A binder to this face of 3-dehydroquinate dehydratase from Caulobacter sp. has a mixed surface to match. A helix sets charged side chains beside small alanine and valine groups, and next to it run a loop and a strand with backbone groups available for hydrogen bonding. The problem is to cover the nonpolar carbon without leaving polar groups buried and unpaired.

Target sequence: MVKPIHVLSGPNLNLLGTREPEIYGKDTLDDVRARCKARAAVRGLSVVFRQSNHEGALIDWVQEARTEACALVINPAGYGHTSIALLDALKTLNIPVIECHLSNPAAREDFRRHTYVSLAATGIVSGFGAASYELAIEAAAGLVGAN

Starting nanobody: QVQLQESGGGLVQAGGSLRLSCAASGSITIDDFMGWYRQAPGKEREFVAGILRDRYIYYADSVKGRFTISRDNAKNTVYLQMNSLKPEDTAVYYCAVLKYIGESGGYYTERSFFYWGQGTQVTVSS

Here is the predicted structure of the unmutated complex.
């Protein structure tokens, strides 16, 4: 049985679709979940899709992915800029880690241009709204050799 | 548990059409992915077409424009209309459901399962 892709979303992403739609788009997080499920299924993979505002929950889920996932897609949101603890957890992984963002951090506030998570990421997909997650799924599937 | 029954396969001349059907038993929702995959002799199974929520529809490049997937939620049935068939479309066609069994409360999925039908042969003669 092929392990699922784990998809983790950080703080405030549960408000997607109502918060700053000009920046993040109009898709809700439930729409993102559906798009991830479908995109992975095309490649013969399933997903585990989780969101939390709590740093510790994200860290616990990264630790779970060490044994339960074939790849990790993570949108760390604000913790990507601040959390050395999340970075340290990601560094324990031996699976592909695709960092994703709905918007382009490089085109936003100066403090958003630096992310600790990028130091552990295999690759980064940003700036395509909900499609950033789908493209990250495609990248993860390609790295694990899925059809 | 989900059980899948394909129908509609057969022998057809190149340029012809077939319509595959797949009836699913058990609890299927619009949030479950339903799709068609195919396997020719000596080749790996490949994706053909898939649908989620009657909104997220995907096709393999090799069939885009020729095949149409649709879903009747009342009958728990997915269809594949195959037009302009080519000899290279010859394969066993499998219906699949990717079902998620999750905790209530939105954004969590606990388990996922691929369920597969037994397959239906499609043969396209030149």
């Amino acid at each position: 049985m092929v392990k699922p892709i784990h998809v983790l979303s950080g703080p405030n992403l549960n408000l997607l679709g109502t918060r700053e739609p000009e920046i993040y788009g109009k898709d809700t997080l439930d729409d993102v979940r559906a798009r991830c499920k479908a995109r992975a299924a095309v490649r013969g993979l399933s997903v585990v899709f989780r969101q939390s505002n709590h740093e510790g929950a994200l860290i616990d889920w990264v630790q779970e992915a060490r044994t339960e996932a074939c790849a990790l897609v993570i949108n760390p949101a604000g913790y990507g800029h601040t959390s050395i603890a999340l970075l340290d957890a990601l560094k324990t992984l031996n699976i592909p880690v695709i960092e994703c963002h709905l918007s382009n951090p490089a085109a936003r506030e100066d403090f958003r241009r630096h992310t600790y998570v990028s130091l552990a990421a295999t690759g980064i997909v940003s700036g395509f709204g909900a499609a950033s997650y789908e493209l990250a799924i495609e990248a993860a599937a390609g790295l694990v050799g899925a059809n | 548990q989900v059980q899948l029954q394909e129908s509609g396969g057969g022998l057809v001349q190149a340029g012809g059409s077939l319509r595959l059907s797949c009836a699913a038993s058990g609890s299927i929702t619009i949030d479950d992915f339903m799709g068609w995959y195919r396997q020719a002799p000596g080749k790996e199974r490949e994706f053909v077409a898939g649908i989620l929520r009657d909104r997220y529809i995907y096709y393999a490049d090799s069939v885009k424009g020729r095949f149409t997937i649709s879903r009747d939620n009342a009958k728990n049935t997915v269809y594949l209309q195959m037009n302009s068939l080519k000899p290279e479309d010859t394969a066993v066609y499998y219906c699949a459901v990717l079902k998620y069994i999750g905790e209530s409360g939105g954004y969590y999925t606990e388990r996922s399962f691929f369920y597969w039908g037994q397959g239906t042969q499609v043969t396209v003669s030149s």

All structures here are computed, and every outcome reflects a predicted interface rather than a measured affinity. Residues are numbered sequentially along each chain, not by an antibody scheme. Target residues are labelled as such, and all others belong to the nanobody, whose binding loops are CDR1, CDR2 and CDR3. Each variant is made from, and compared with, the working design, the best so far.

## Variant 1: positions 52, 107 and 108

Leu52→Pro/Tyr107→Asn/Tyr108→Phe ranks far worse. In CDR3, two tyrosines that only graze the target give way to closer partners: Asn107 hydrogen-bonds to target Ser52, and Phe108 pairs its backbone with target Gln51. In CDR2, however, Pro52 loses leucine's contact with target Ala34, and Arg53 loses its salt bridge to target Asp30. Weaker hold on the helix may outweigh the gains.

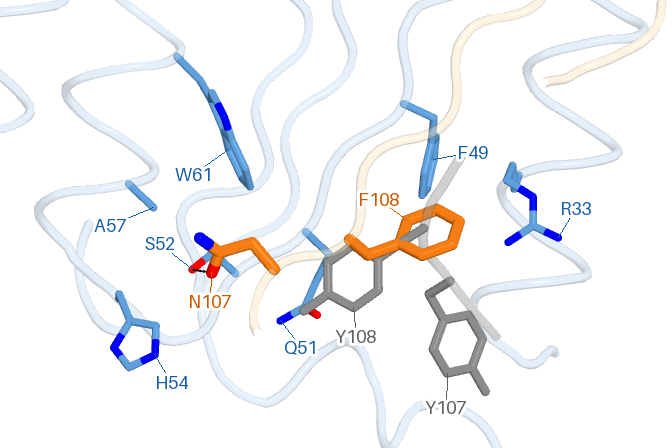
Tyr108→Phe/Tyr107→Asn near target Arg33, Phe49, Gln51, Ser52 and Trp61, with the old binder laid onto the new pose (old side chains gray, new orange, target blue). Only one of the repeated predictions is pictured each time, with dashes for its possible hydrogen bonds; the discussion ignores those that don't recur across predictions.

## Variant 2: positions 100 and 108

Tyr100→Pro/Tyr108→Asn, both in CDR3, ranks better and becomes the working design. Proline largely gives up the tyrosine's packing on target Lys37 and Val47. Asn108 replaces glancing contacts with backbone and side-chain hydrogen bonds to target Gln51. Closer pairing with the strand could explain the gain, although the two mutations cannot be separated.

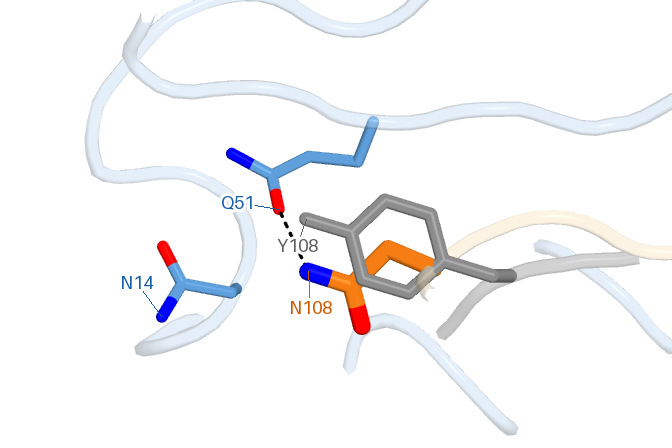
Tyr108→Asn near target Asn14 and Gln51, with the old binder laid onto the new pose.

## Variant 3: positions 58, 98 and 108

Tyr58→Leu/Leu98→Tyr/Asn108→Asp is predicted to be very harmful. No reliable model of the complex emerges, so only the old contacts can be read. Tyr58 of CDR2 covers target Ala38, Arg39 and Val42; in CDR3, Leu98 meets target Lys37 and Ser46, and Asn108 bonds to target Gln51. Reduced coverage, crowding or the new charge might each contribute.

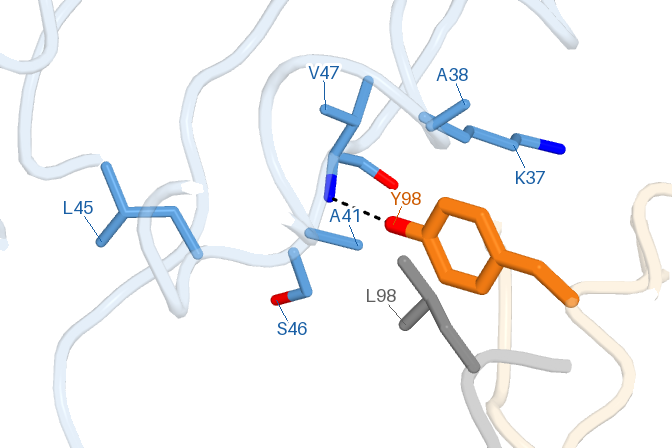
Leu98→Tyr near target Lys37, Ala41, Ser46 and Val47.

## Variant 4: positions 52 and 109

Leu52→Gln/Thr109→Lys ranks much worse, and its placement on the target is uncertain. Glutamine puts a polar amide where leucine packs on target Ala34, Lys37 and Ala38. Lysine brings positive charge to a CDR3 position that rests on target Arg50. Either is a plausible mismatch.

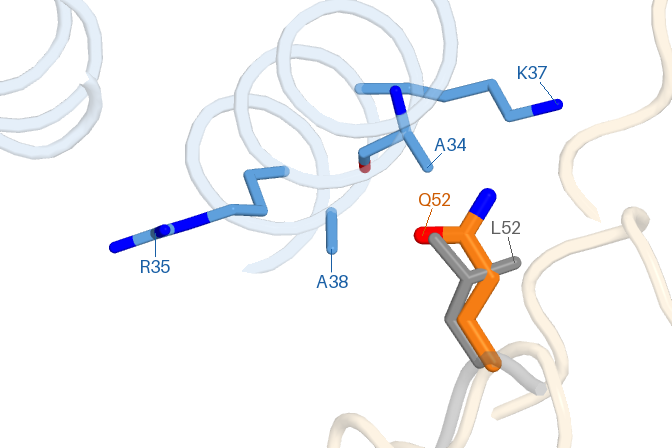
Leu52→Gln near target Ala34, Arg35, Lys37 and Ala38.

## Variant 5: positions 33, 52 and 114

Phe33→Leu/Leu52→Gln/Phe114→Leu also ranks far worse, without a dependable docked structure. Phe33 of CDR1 normally covers target Ala38 and Ala41, while Phe114 of CDR3 lies over target Ala41, Gly44, Leu45 and Ser46. Broad rings probably suit this low relief, but the return of Gln52 prevents assigning the loss to their removal.

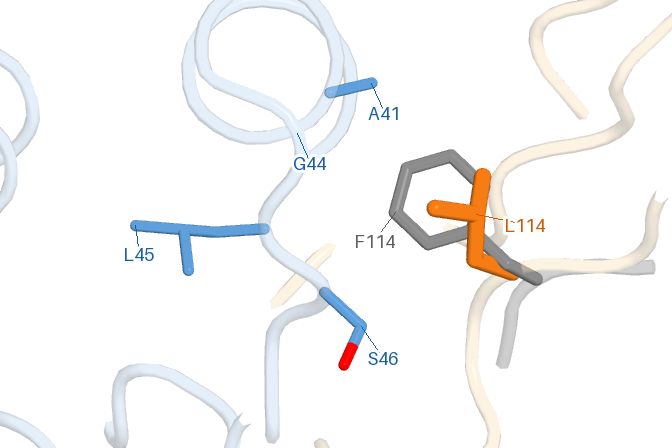
Phe114→Leu near target Ala41, Gly44, Leu45 and Ser46, with the variant laid onto the earlier design's pose.

## Variant 6: positions 58, 98 and 110

Tyr58→Gln/Leu98→Glu/Glu110→Arg is predicted to be strongly harmful. The model cannot place this binder with confidence. Two packing residues become polar, and the charge reverses at a CDR3 position that forms salt bridges with target Arg33 and Lys37. Repulsion there may compound the loss of nonpolar surface.

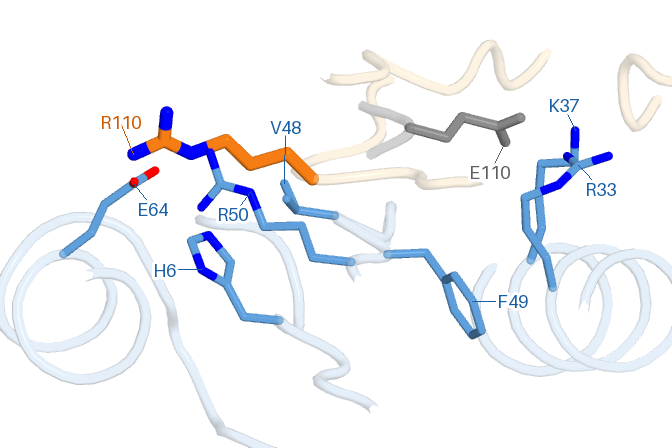
Glu110→Arg near target Arg33, Lys37 and Phe49, with the variant laid onto the earlier design's pose.

## Variant 7: positions 100 and 102

Pro100→Ser/Gly102→Phe is predicted to be helpful, and both CDR3 mutations are carried forward. Ser100 hydrogen-bonds to target Lys37, which proline hardly reaches. Phe102 packs on target Arg33, where glycine makes no lasting contact; aromatic rings are common partners for arginine. Ser112 also gains a bond to the backbone of target Val47. Together these seem to outweigh the loss of Leu52's contact with target Ala38 and Arg53's salt bridge to target Asp31.

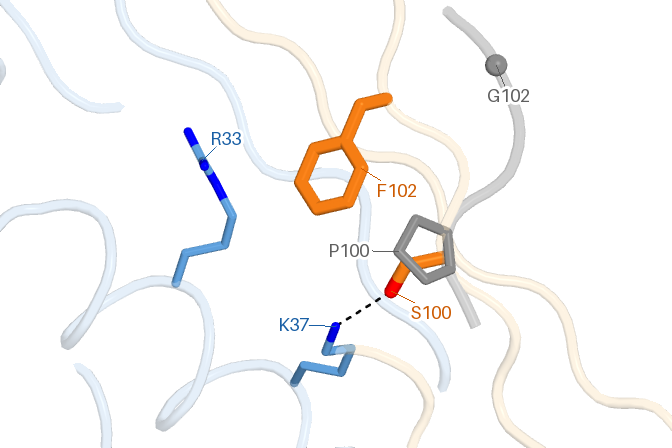
Pro100→Ser/Gly102→Phe beside target Arg33 and Lys37.

## Variant 8: positions 107 and 108

Tyr107→Asp/Asn108→Tyr is predicted to be harmless, ranking about level, and is not adopted. Asp107 trades packing on target His54 for contact with target Trp61 and a hydrogen bond to target Ser52. Tyr108 preserves the backbone pairing with target Gln51 while adding packing on target Arg33 and Phe49 and a hydrogen bond to that arginine. The added contacts do not explain the unchanged rank.

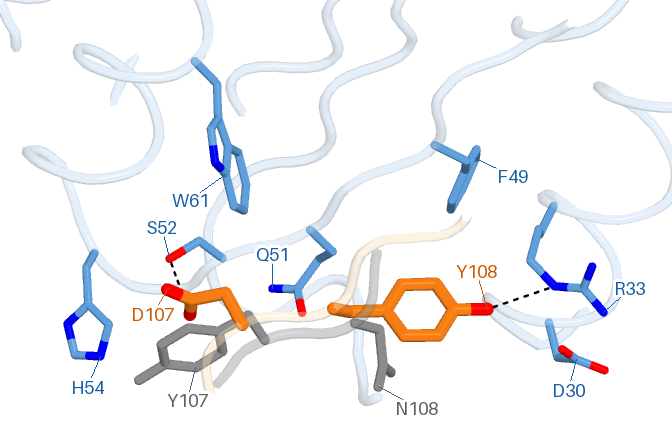
Asn108→Tyr/Tyr107→Asp near target Arg33, Phe49, Gln51, Ser52, His54 and Trp61.

## Variant 9: positions 52, 98 and 114

Leu52→Ile/Leu98→Met/Phe114→Gly ranks worse. Isoleucine keeps leucine's contacts with target Ala34 and Lys37. Met98 retains target Ser46 but loses target Lys37 and Ala41, and Gly114 has no side chain to cover the target loop. Uncovering the region around target Ala41 is the likeliest cost.

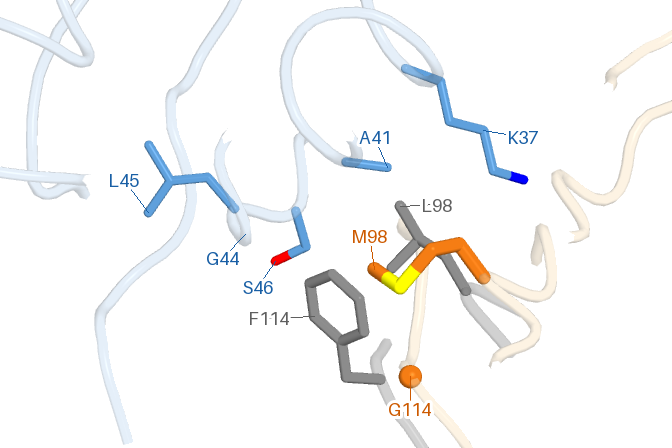
Leu98→Met/Phe114→Gly near target Lys37, Ala41, Gly44, Leu45 and Ser46.

## Variant 10: positions 98, 110 and 112

Leu98→Val/Glu110→Asp/Ser112→Ile, all in CDR3, is predicted to be very harmful. The shorter Val98 no longer reaches target Ala41 or Ser46, and Asp110 keeps the salt bridge to target Arg33 but not to Lys37. Ile112 maintains backbone pairing with target Val47 and adds packing, but lacks the hydroxyl that bonds to that residue's backbone. Both reach and polar fit may matter.

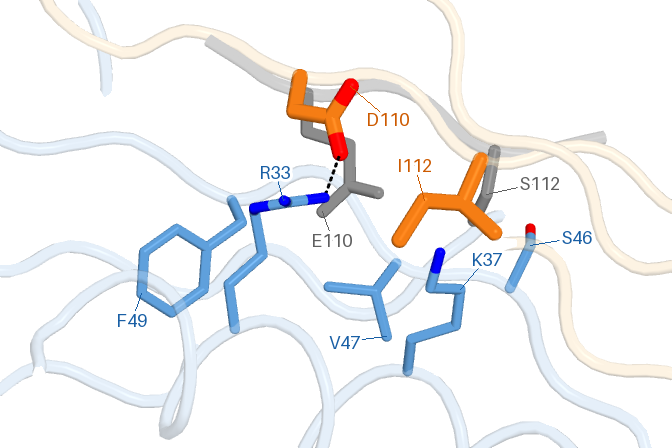
Glu110→Asp/Ser112→Ile near target Arg33, Lys37, Val47 and Phe49.

## Variant 11: positions 31, 56 and 109

Asp31→Arg/Tyr56→Trp/Thr109→Val ranks worse. In CDR2, Trp56 extends the tyrosine's packing on target Ala34 and Arg35 to target Asp31, while Val109 still rests on target Arg50. Arg31 of CDR1 keeps its backbone bond to target Lys37 and gains a salt bridge to target Asp30, but sits close to target Arg33. That like charge is a possible cause.

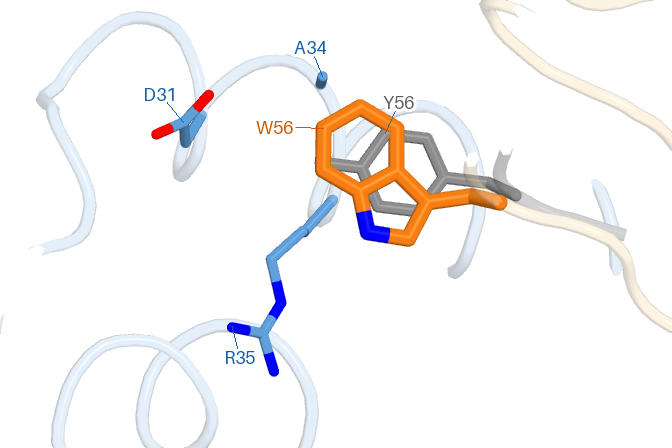
Tyr56→Trp against target Asp31, Ala34 and Arg35.

## Variant 12: positions 108, 109 and 110

Asn108→Tyr/Thr109→Val/Glu110→Met ranks better and gives the new working design. Tyr108 adds packing on target Leu29, Asp30, Arg33 and Phe49, with hydrogen bonds to target Asp30 and Arg33. Val109 reaches target Trp61 as well as Arg50. Met110 gives up glutamate's salt bridges but still packs on target Arg33 and Lys37, and now on Phe49.

Backbone pairing with target Phe49 and Gln51 survives, so broader packing along the strand appears to repay the lost charge. Tyr108 and Val109 bring no net gain in the mixtures of variants 8 and 11, but this does not single out Met110.

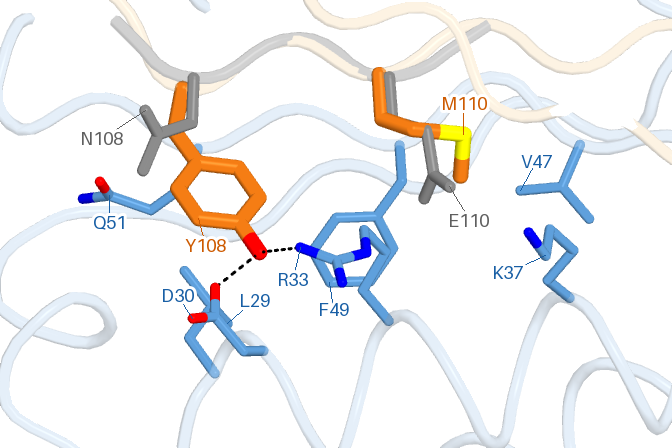
Asn108→Tyr/Glu110→Met near target Leu29, Asp30, Arg33, Lys37, Phe49 and Gln51.

## Variant 13: positions 52 and 112

Leu52→Arg/Ser112→Gly is predicted to be severely harmful. The binder shifts position: Arg52 makes no stable contact, and Tyr56 leaves target Ala34 and Arg35. Gly112 loses the bonds to target Val47 and merely brushes target Asn104. The pair may loosen the hold on helix and strand at once.

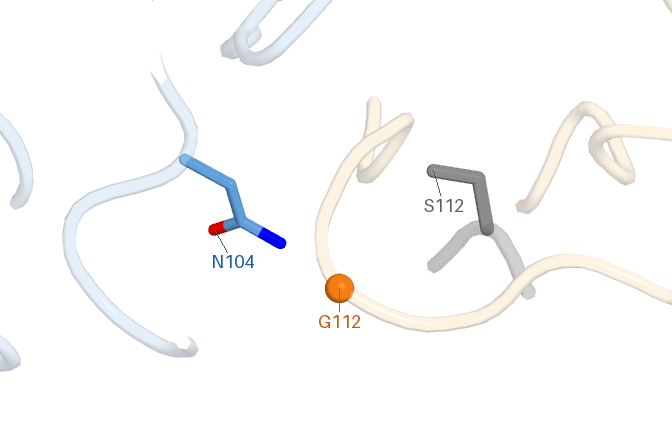
Ser112→Gly near target Asn104, with the old binder laid onto the new pose.

## Variant 14: positions 102 and 112

With Phe102→Gly/Ser112→Lys, the design ranks far worse. Target Arg33 loses its aromatic cover and gains a like-charged neighbor in Lys112, which keeps only the backbone pairing from serine's bonds to target Val47. Met110 also lets go of target Lys37 and Phe49. New salt bridges elsewhere, including Glu103 to target Arg50, apparently do not compensate.

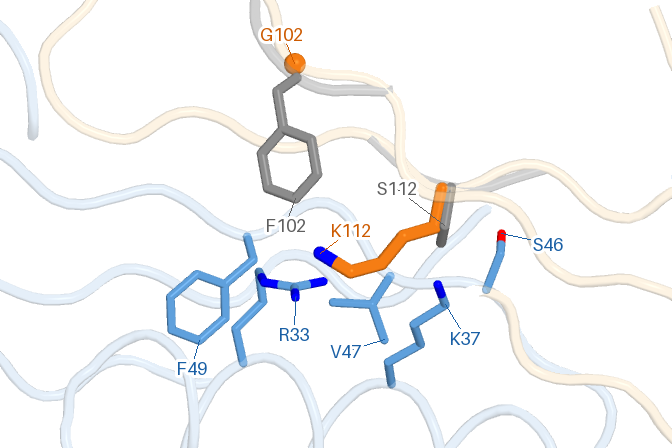
Ser112→Lys/Phe102→Gly near target Arg33, Lys37, Val47 and Phe49.

## Variant 15: positions 53, 58 and 112

Arg53→Lys/Tyr58→Glu/Ser112→Ile ranks much worse. In CDR2, Lys53 forms a salt bridge with target Asp30 but loses arginine's bonds to target Asp31 and the Asp30 backbone, and its packing on target Ala34. Glu58 pairs with target Arg39 but uncovers target Ala38. Ile112 again removes the hydroxyl, and Phe102 leaves target Arg33. Ion pairs seem poor substitutes for this close fit.

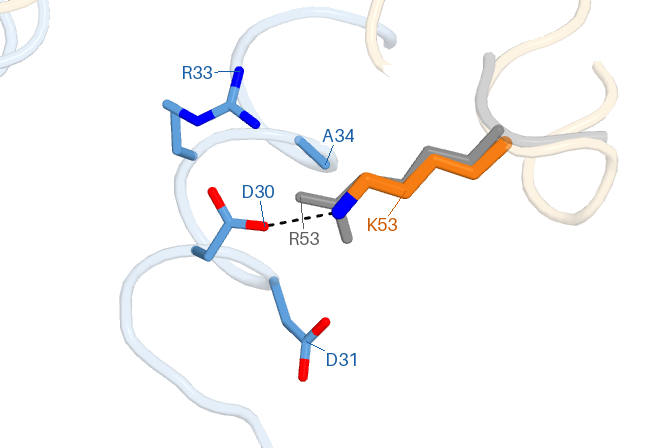
Arg53→Lys near target Asp30, Asp31, Arg33 and Ala34.

## Variant 16: positions 102 and 114

Phe102→Thr/Phe114→Tyr is predicted to be harmful. Tyr114 gains a hydrogen bond to the backbone of target Leu45 but loses contact with target Ala41. Thr102 fails to hold target Arg33, and Met110 again loses target Lys37 and Phe49, suggesting that the ring at 102 helps seat it.

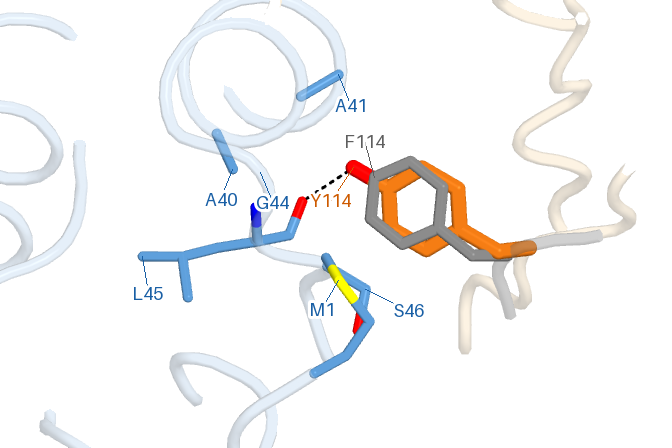
Phe114→Tyr near target Ala41, Gly44, Leu45 and Ser46.

## Variant 17: positions 58 and 102

Tyr58→Met/Phe102→Ser ranks far worse. Met58 still covers target Ala38 and Val42, but not Arg39. Ser102 makes no persistent contact, and Met110 sheds the same packing as in variant 16. Removing a ring from each of two target arginines is a plausible explanation.

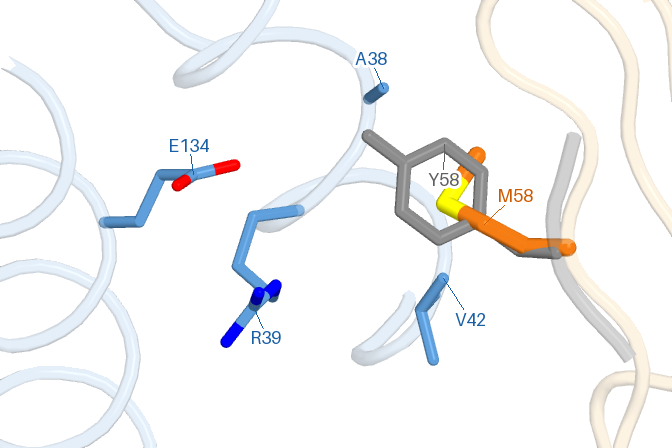
Tyr58→Met near target Ala38, Arg39 and Val42.

## What the site asks of a binder

Variant 12 is the best design overall, ranking far better than the start with a confidently predicted interface. Its net mutations are Tyr100→Ser/Gly102→Phe/Thr109→Val/Glu110→Met, position 108 having returned to tyrosine.

Final nanobody: QVQLQESGGGLVQAGGSLRLSCAASGSITIDDFMGWYRQAPGKEREFVAGILRDRYIYYADSVKGRFTISRDNAKNTVYLQMNSLKPEDTAVYYCAVLKSIFESGGYYVMRSFFYWGQGTQVTVSS

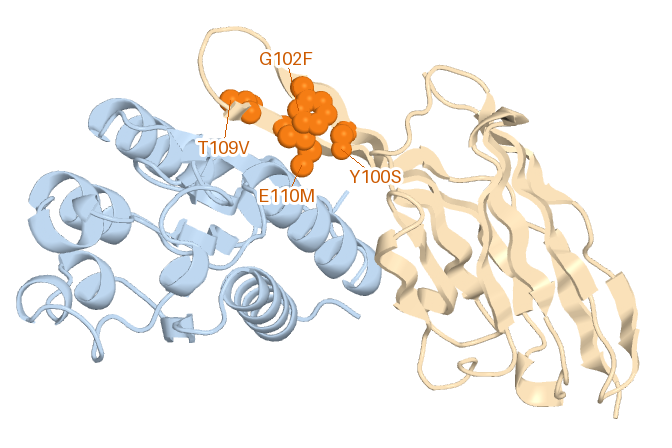
The final complex, with the target pale blue, the binder pale orange and side chains that differ from the start as orange spheres.

Because every variant combines mutations, preferences at single positions remain inferences. Along the target strand, the predictions favor a CDR3 whose backbone pairs with target Gln51, Phe49 and Val47 through positions 108, 110 and 112. That segment does best with an aromatic hydrogen-bonding residue at 108, nonpolar residues at 109 and 110, and serine's small hydroxyl at 112. Target Arg33 and Lys37 appear to suit packing as well as polar partners: a ring at 102, methionine at 110, serine at 100 and aspartate at 31.

Over the helix and adjoining loop, the predictions favor keeping Phe33, Leu52, Tyr58, Leu98 and Phe114 as nonpolar or aromatic cover, with Arg53 facing target Asp30 and Asp31. They argue against shrinking these side chains, putting polar groups at 52 or 98, adding positive charge near target Arg33 and Lys37, or giving up that cover for an extra salt bridge.